# Tuning a minibinder against a putative bacterial redox protein

The target is a putative redox-active bacterial protein of the C_GCAxxG_C_C family.

Target sequence: MNERIKKAVENYTSGYNCAQSILCAYSSTIGMTESEAYRLAEGFGSGMGGLQETCGAVSGMFTVLSYLNSDGTPGSKKTRGITYKKVRDSAGKFKDLYGSLICREILLNNDGIGCVKKVEDAAKILELFLADSQKDKVSPSEKAVNE

Starting minibinder: QSAKEEFERLYERTMRDIERLGTPRQKEKFRRVARAIKRQFDNANPGNQEDYIFQLLFADEAIEALLRQ

Co-folded model of the target and the binder:
């Protein structure tokens, strides 16, 4: 069982919104305090301020992926293409489960499925991307070390 | 007025509107949606109850749009 996935679910059940649930659970992974993550994500709950647009769990997921993949160099476009690809790929996995990224569409397409399940699934998708990143970093280094 | 009272009024309105939909399939679809939202509201941490009011409001708006067709 993955502690970050468990934390994301517990965050939601304790009263965090969907976006806060994800971003706070991954705050240490991205080098952000939980308070900073909580503040950053607050406006993205309930499909961005209650508008029922982009799902808050999805917004949180994208924020984690963006932060981890971007080199953070203002003016540079070096990492943008890869960041966009990871966003699109994670979105695809989420859409495979729910048919949409949009809260109001997910609601109608999935007979009112609750936010807890969406938070859990977004965290599971994030874990797939974290595991792939570890493989990519380790494989070349492992060969070099063994030489 | 409490979040529970607000939700219950909206739920009763939504359930009445559902009965006015034109096909049995639409009625059953929206009954499932509304009942699921109610389960989530009833089980939600108080901090999240407003989210389910927003969801129910959008479901009711979708029903009303169909009733105008």
């Amino acid at each position: 069982m993955n502690e970050r996935i468990k934390k994301a679910v517990e965050n939601y059940t304790s009263g965090y919104n969907c976006a806060q649930s994800i971003l706070c659970a991954y705050s240490s992974t991205i080098g952000m305090t939980e308070s900073e993550a909580y503040r950053l994500a607050e406006g993205f709950g309930s499909g961005m301020g209650g508008l029922q647009e982009t799902c808050g769990a999805v917004s949180g997921m994208f924020t984690v992926l963006s932060y981890l993949n971007s080199d953070g160099t203002p003016g540079s476009k070096k990492t943008r293409g890869i960041t966009y690809k990871k966003v699109r790929d994670s979105a695809g996995k989420f859409k495979d489960l729910y048919g949409s990224l949009i809260c109001r569409e997910i609601l109608l397409n999935n007979d009112g499925i609750g936010c807890v399940k969406k938070v859990e699934d977004a965290a599971k998708i994030l874990e797939l991307f974290l595991a792939d990143s570890q493989k990519d970093k380790v494989s070349p280094s492992e060969k070099a070390v063994n030489e | 007025q409490s979040a529970k009272e607000e939700f219950e009024r909206l739920y009763e309105r939504t359930m009445r509107d559902i009965e006015r939909l034109g096909t049995p399939r639409q009625k059953e679809k929206f009954r499932r949606v509304a009942r699921a939202i109610k389960r989530q509201f009833d089980n939600a941490n108080p901090g999240n109850q407003e989210d389910y009011i927003f969801q129910l409001l959008f479901a009711d708006e979708a029903i009303e749009a169909l009733l105008r067709q």

The target's site comprised a helix-to-loop turn from Tyr12 to Asn17, a loop around Gly50 and Gln52, and a helix bearing Leu107 and Leu108 that ran into the Asp111–Gly114 loop. The binder faced it with helices 2 and 3 and their connecting loop. All structures and binding effects were computed, not measured, and may be mistaken.

## Round 1: R32Y+Q40T+F54L+Q55H

This combination was a large predicted loss. Binder Arg32 had formed a salt bridge with target Asp111, which tyrosine cannot do, while binder Gln40, Phe54 and Gln55 had touched target Gly114, Gly50 and Leu107, respectively. No reliable complex emerged to show which change mattered.

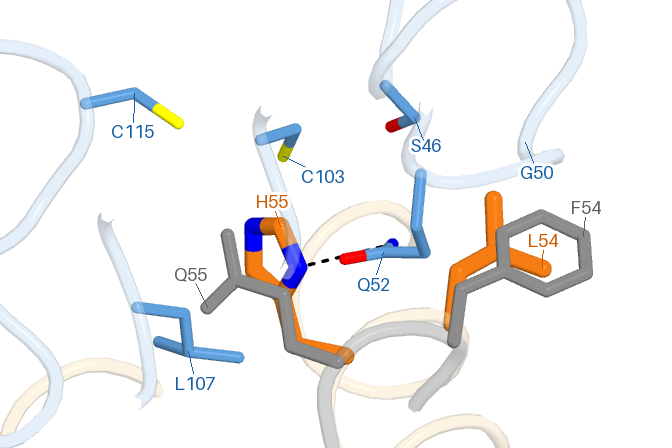
Q55H and F54L near target Gly50 and Leu107, with old side chains gray, new ones orange and target residues blue. The close-ups each come from a single predicted structure, whose polar contacts are dashed; some don't hold up in repeat predictions, and the text doesn't count them.

## Round 2: N45H+F58Y+A59V

Computed binding went up, making this the current lead. The binder's His45 kept asparagine's hydrogen bond to the target's Ser14 backbone. Its ring at 58 moved from target Gln52 to Arg104 and Leu108, and its Val59 grazed target Leu107 and Leu108. Better coverage of that helix may have outweighed binder Lys29's lost backbone bond to Leu108.

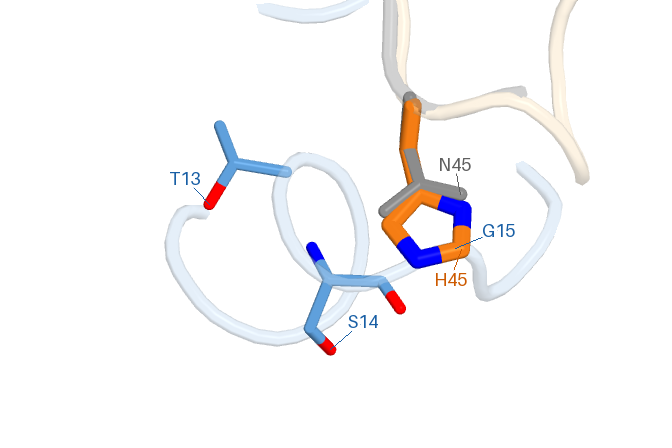
N45H beside target Thr13, Ser14 and Gly15.

## Round 3: E50G+A62V

The pair left computed binding about level, and was dropped. Binder position 50 had no steady contact either way, and Val62 only brushed target Leu108.

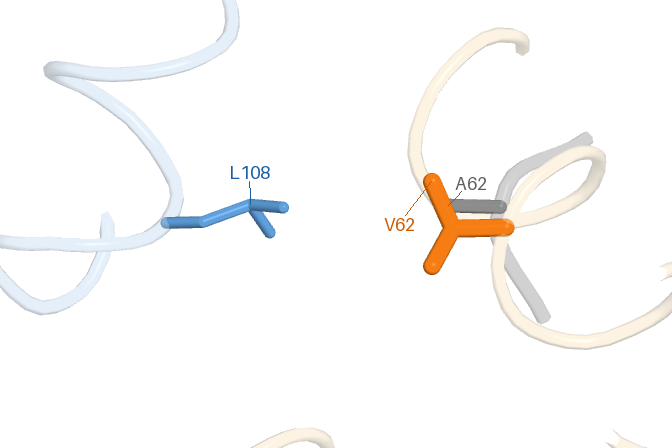
A62V beside target Leu108.

## Round 4: Q40E+Y52K

These mutations were expected to hurt. Binder Glu40 still lay against target Gly114, and binder Lys52 still hydrogen-bonded to target Tyr12. The contacts did not explain the loss, though both new charges could be costly to shield from water.

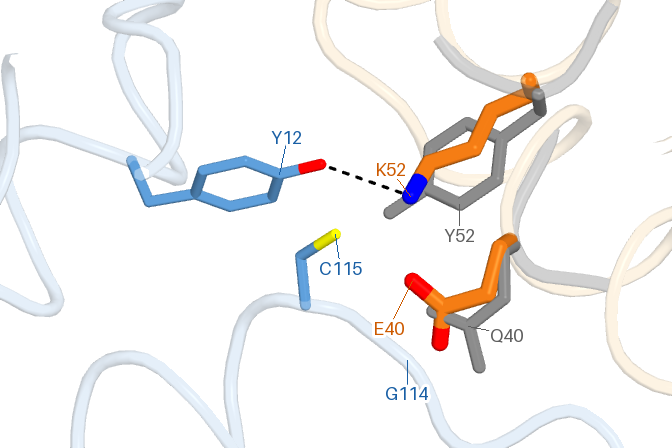
Q40E and Y52K near target Tyr12, Gly114 and Cys115.

## Round 5: K29P+N48V+D51A+F54I

This variant was expected to be a much weaker binder, and could not be placed reliably. Valine lacks the amide with which binder Asn48 had hydrogen-bonded to the target backbone at Tyr12 and Tyr16. Proline might also have disturbed binder helix 2.

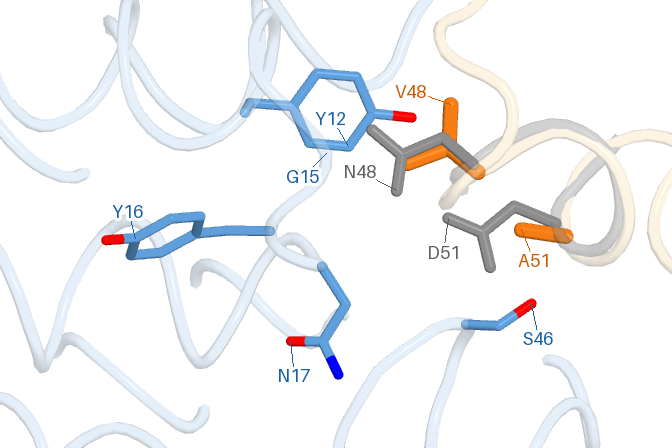
N48V and D51A laid onto the earlier pose, near target Tyr12, Tyr16 and Ser46.

## Round 6: V33Y+H45S+Y58Q

Computed binding fell sharply, leaving no trustworthy pose. Binder Val33 had nestled against target Leu107, Leu108 and Asp111, where tyrosine may have been too bulky. The other mutations removed rings that had touched the target.

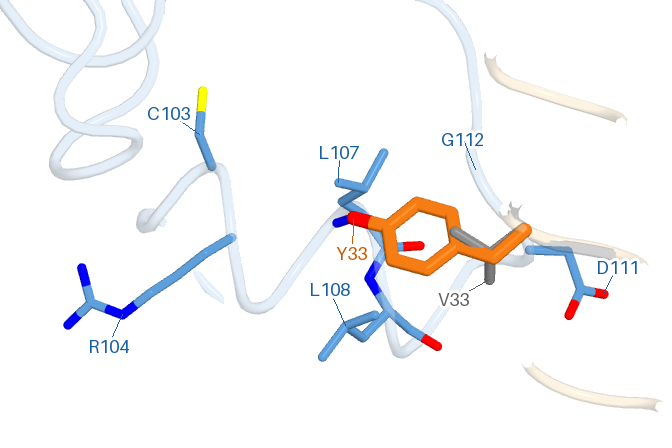
V33Y laid onto the earlier pose, near target Leu107, Leu108 and Asp111.

## Round 7: I37L+N48M+D51T

A large predicted loss followed. Binder Leu37 kept the contact with target Leu107, and binder Thr51 gained a hydrogen bond to target Ser46. Binder Met48 touched more of the target's turn but gave up asparagine's backbone bonds, suggesting that this spot valued polar partners over extra packing.

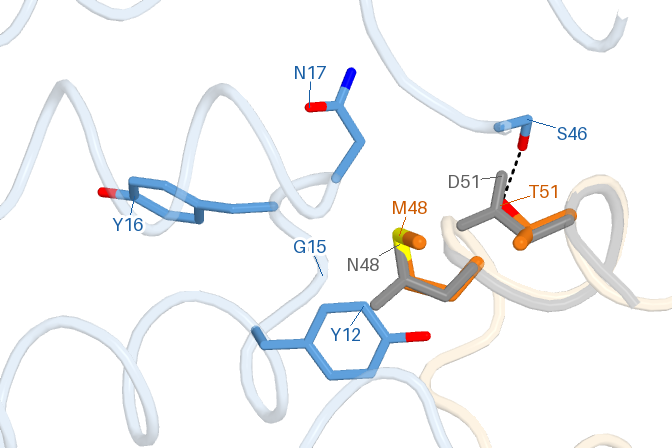
N48M and D51T near target Tyr12, Tyr16 and Ser46.

## Round 8: K38R+Q40N+F54I+Y58Q

Together these were expected to help, and the variant became the current lead. Binder Gln40 had merely rested on target Gly114, whereas the shorter Asn40 hydrogen-bonded to the target's Gly112 backbone. Binder Ile54 and Gln58 both shifted onto target Gln52, binder Ala62 settled against target Leu108, and Arg38 made no steady contact. No mutation could be credited alone, but F54I and Y58Q were evidently tolerable, despite their company in rounds 5 and 6.

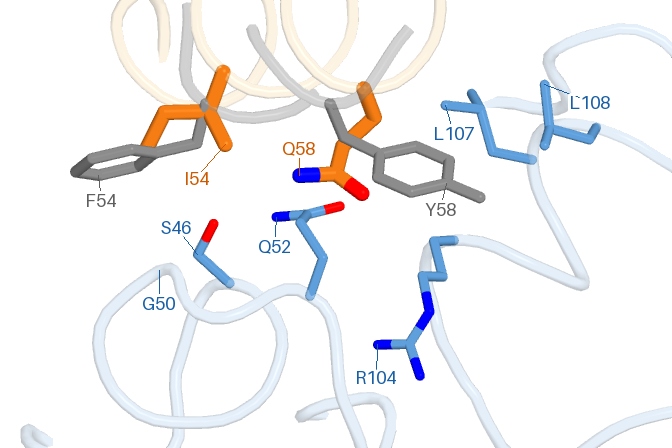
Y58Q and F54I near target Gln52, Arg104 and Leu108.

## Round 9: R32H+N40V

Computed binding dropped steeply. Binder His32 lost arginine's salt bridge to target Asp111, and binder Val40 only skimmed target Gly112, with no side-chain group to bond its backbone. Both polar links to this loop had gone together, a likely cause.

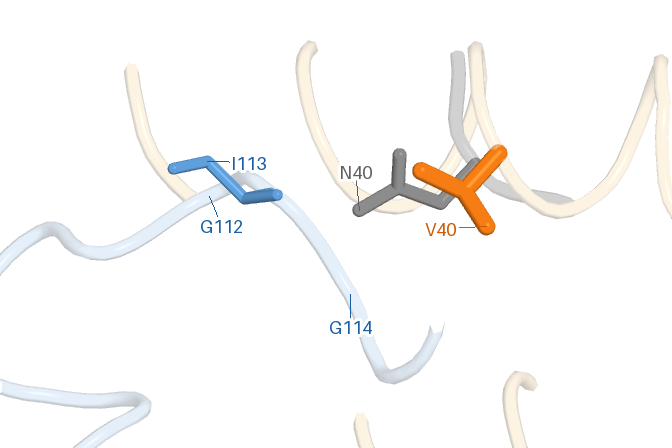
N40V beside target Gly112, Ile113 and Gly114.

## Round 10: F30L+I54L+L57A

The result was a predicted loss. Binder residue 30 remained at the fringe of target Leu108, while Leu54 slid from target Gln52 to Gly50. Binder Val33 and Ala62 lost packing against target Leu107 and Leu108, respectively. Leu57 had no steady target contact, but may have supported the binder's fold.

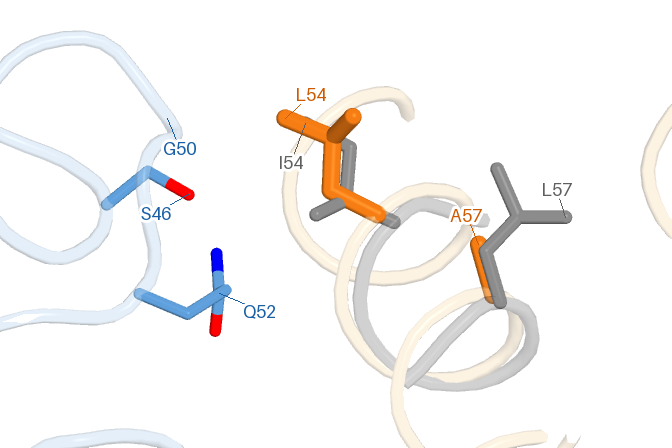
I54L and L57A near target Ser46, Gly50 and Gln52.

## Round 11: R32I+V33S+A36S+V59I

This set was expected to hurt badly, and gave no dependable complex. It removed the charge that paired with target Asp111 and put hydroxyls where binder Val33 and Ala36 had offered nonpolar surfaces to target Leu107 and Gly112.

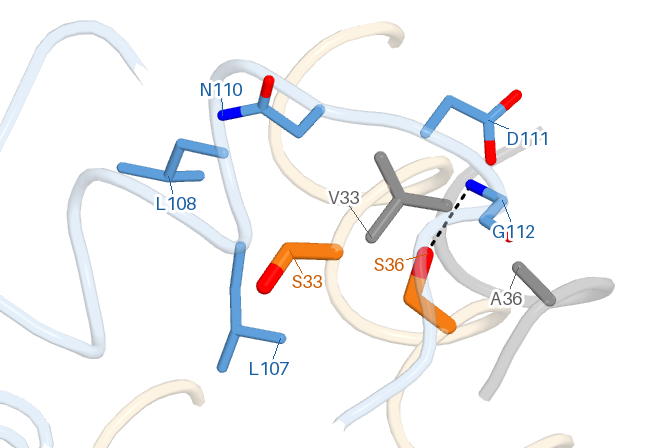
V33S and A36S near target Leu107, Asp111 and Gly112.

## Round 12: F30L+E61R

The variant was expected to be a stronger binder and became the current lead. Contacts offered no explanation: binder Leu30, like phenylalanine, just reached target Leu108, and position 61 made no steady contact before or after. The charge reversal or the binder's internal packing may have contributed.

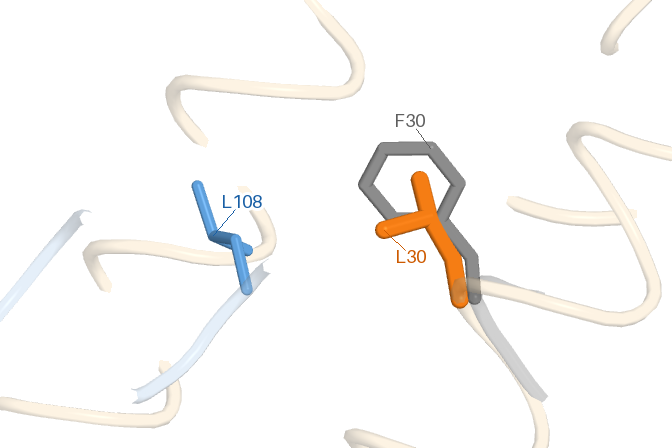
F30L beside target Leu108.

## Round 13: A36Y+H45T+D51H+Q55I

Computed binding went far down, and the pose was uncertain. Binder Ala36 had sat against target Gly112, probably leaving little room for tyrosine. The binder's contacts from His45 to target Ser14 and from Gln55 to target Leu107 were also at stake.

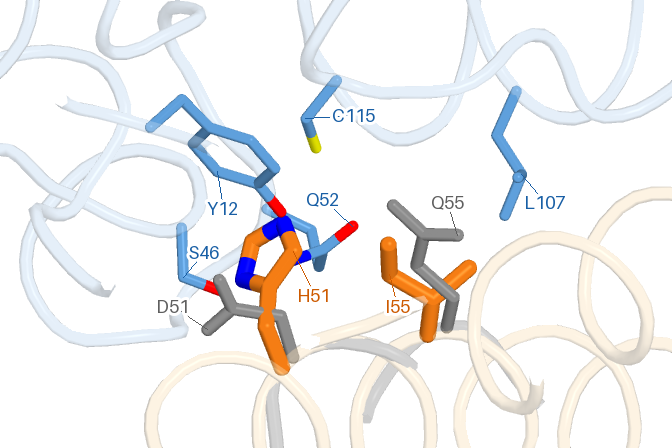
D51H and Q55I laid onto the earlier pose, near target Tyr12, Ser46 and Leu107.

## Round 14: R35L+L57A+A62V

This trio was expected to weaken binding. Binder positions 35 and 57 made no steady contact, and Val62 touched target Leu108 as alanine had. Elsewhere, binder Val33 lost target Leu108 and binder Gln58 lost target Gln52. L57A also figured in round 10, hinting at a structural role for that leucine.

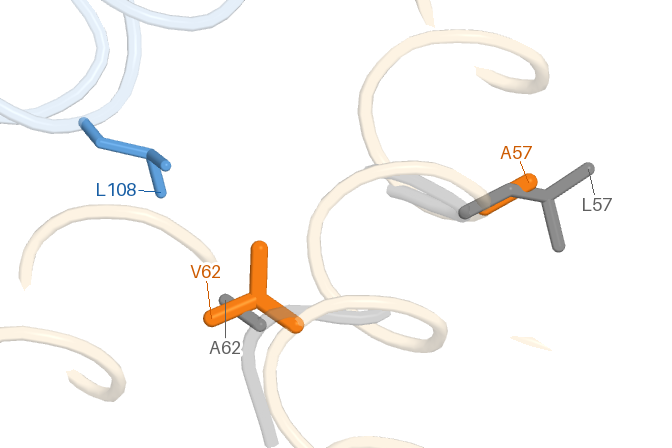
A62V and L57A with target Leu108.

## Round 15: A36Q+H45E+Q58E+A62D

The predicted loss was large, with no credible pose. The binder acquired acidic groups at 45, 58 and 62, including one where Ala62 had met target Leu108, a poor neighbor for a charge. Gln36 may also have crowded target Gly112.

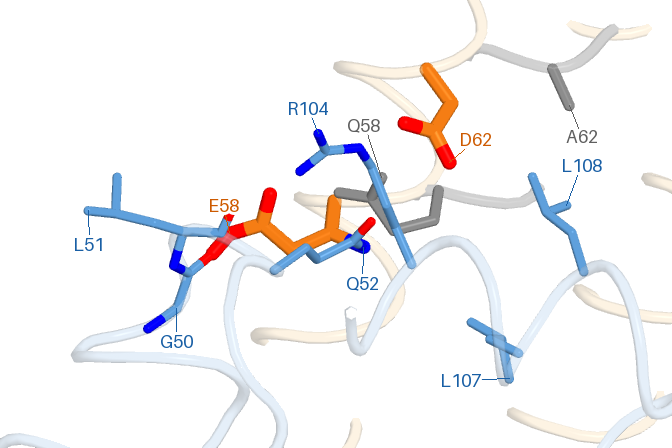
Q58E and A62D near target Gln52, Arg104 and Leu108.

## Round 16: N40L+N48K+I54Y

A much weaker binder was predicted, and its placement was unresolved. Both binder asparagines that bonded to target backbone were replaced, and a large ring took the place of binder Ile54 against target Gln52.

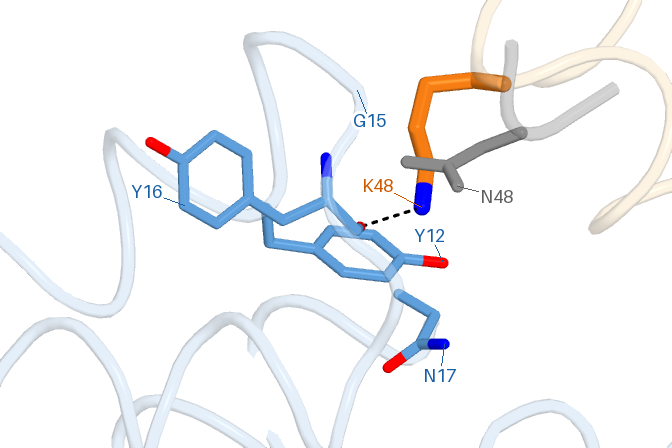
N48K near target Tyr12, Gly15, Tyr16 and Asn17.

## Round 17: I37L+G47A

Computed binding hardly moved, so the current lead stayed. Binder Leu37 met target Leu107 as isoleucine had, and binder Ala47 added a contact with target Gly15. I37L thus seemed an unlikely culprit in round 7.

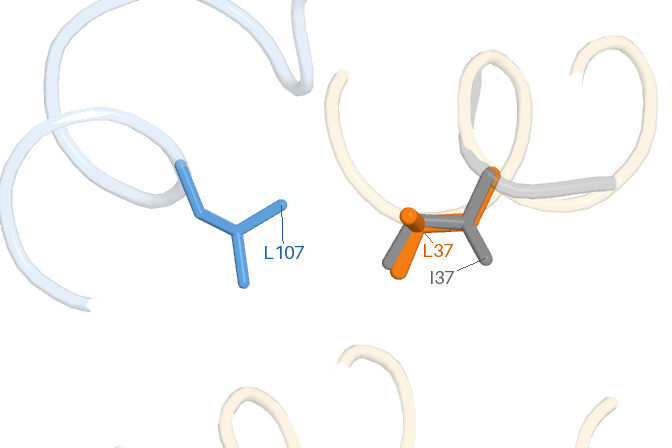
I37L beside target Leu107.

## Round 18: N48F+I54T+Q55S+A62M

These mutations brought a large predicted loss. The binder shifted, with Phe48 lying on target Thr13 and Val116 in place of asparagine's backbone bonds. Binder Thr54 and Ser55 made only glancing contacts, and binder Arg32 lost target Asp111. Binder Met62 covered target Leu107 and Leu108, apparently without compensating.

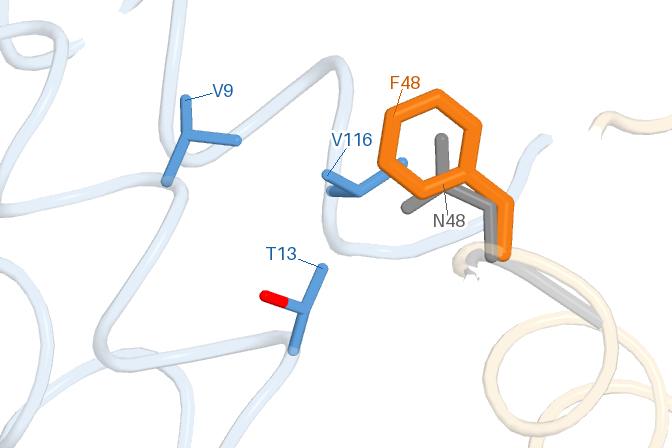
N48F near target Val9, Thr13 and Val116, with the old binder laid onto the new pose.

## The final design and what the target wants

The best design came from round 12 and carried F30L+K38R+Q40N+N45H+F54I+F58Q+A59V+E61R. It had a confidently modelled interface and was expected to be a far stronger binder than the start.

Final sequence: QSAKEEFERLYERTMRDIERLGTPRQKEKLRRVARAIRRNFDNAHPGNQEDYIIQLLQVDRAIEALLRQ

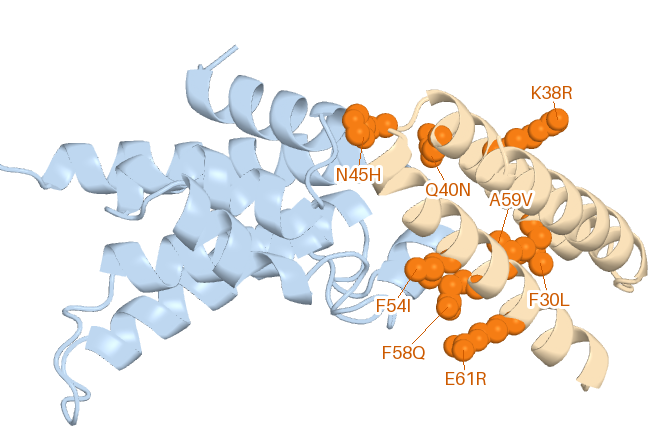
The final complex, target pale blue and binder pale orange, with side chains that differ from the start as orange spheres.

The predictions favored polar side chains facing the target's loops: binder Asn48 for the Tyr12 and Tyr16 backbone, Asn40 for the Gly112 backbone, His45 for the Ser14 backbone and Arg32 for Asp111. Binder Tyr52 and Lys29 added hydrogen bonds to target Tyr12 and Asn109.

Around target Leu107, Leu108 and Gly112, they favored compact nonpolar residues: binder Val33, Ala36, Ala62 and isoleucine or leucine at 37. Binder Gln55 also covered Leu107, while binder Ile54 and Gln58 met target Gln52.

Since mutations always came in groups, the cautions are inferences. On the binder, the predictions argued against replacing Asn48 or Arg32, putting nonpolar residues at 40, adding bulk at 33 or 36, introducing an acid at 62, or trimming Leu57.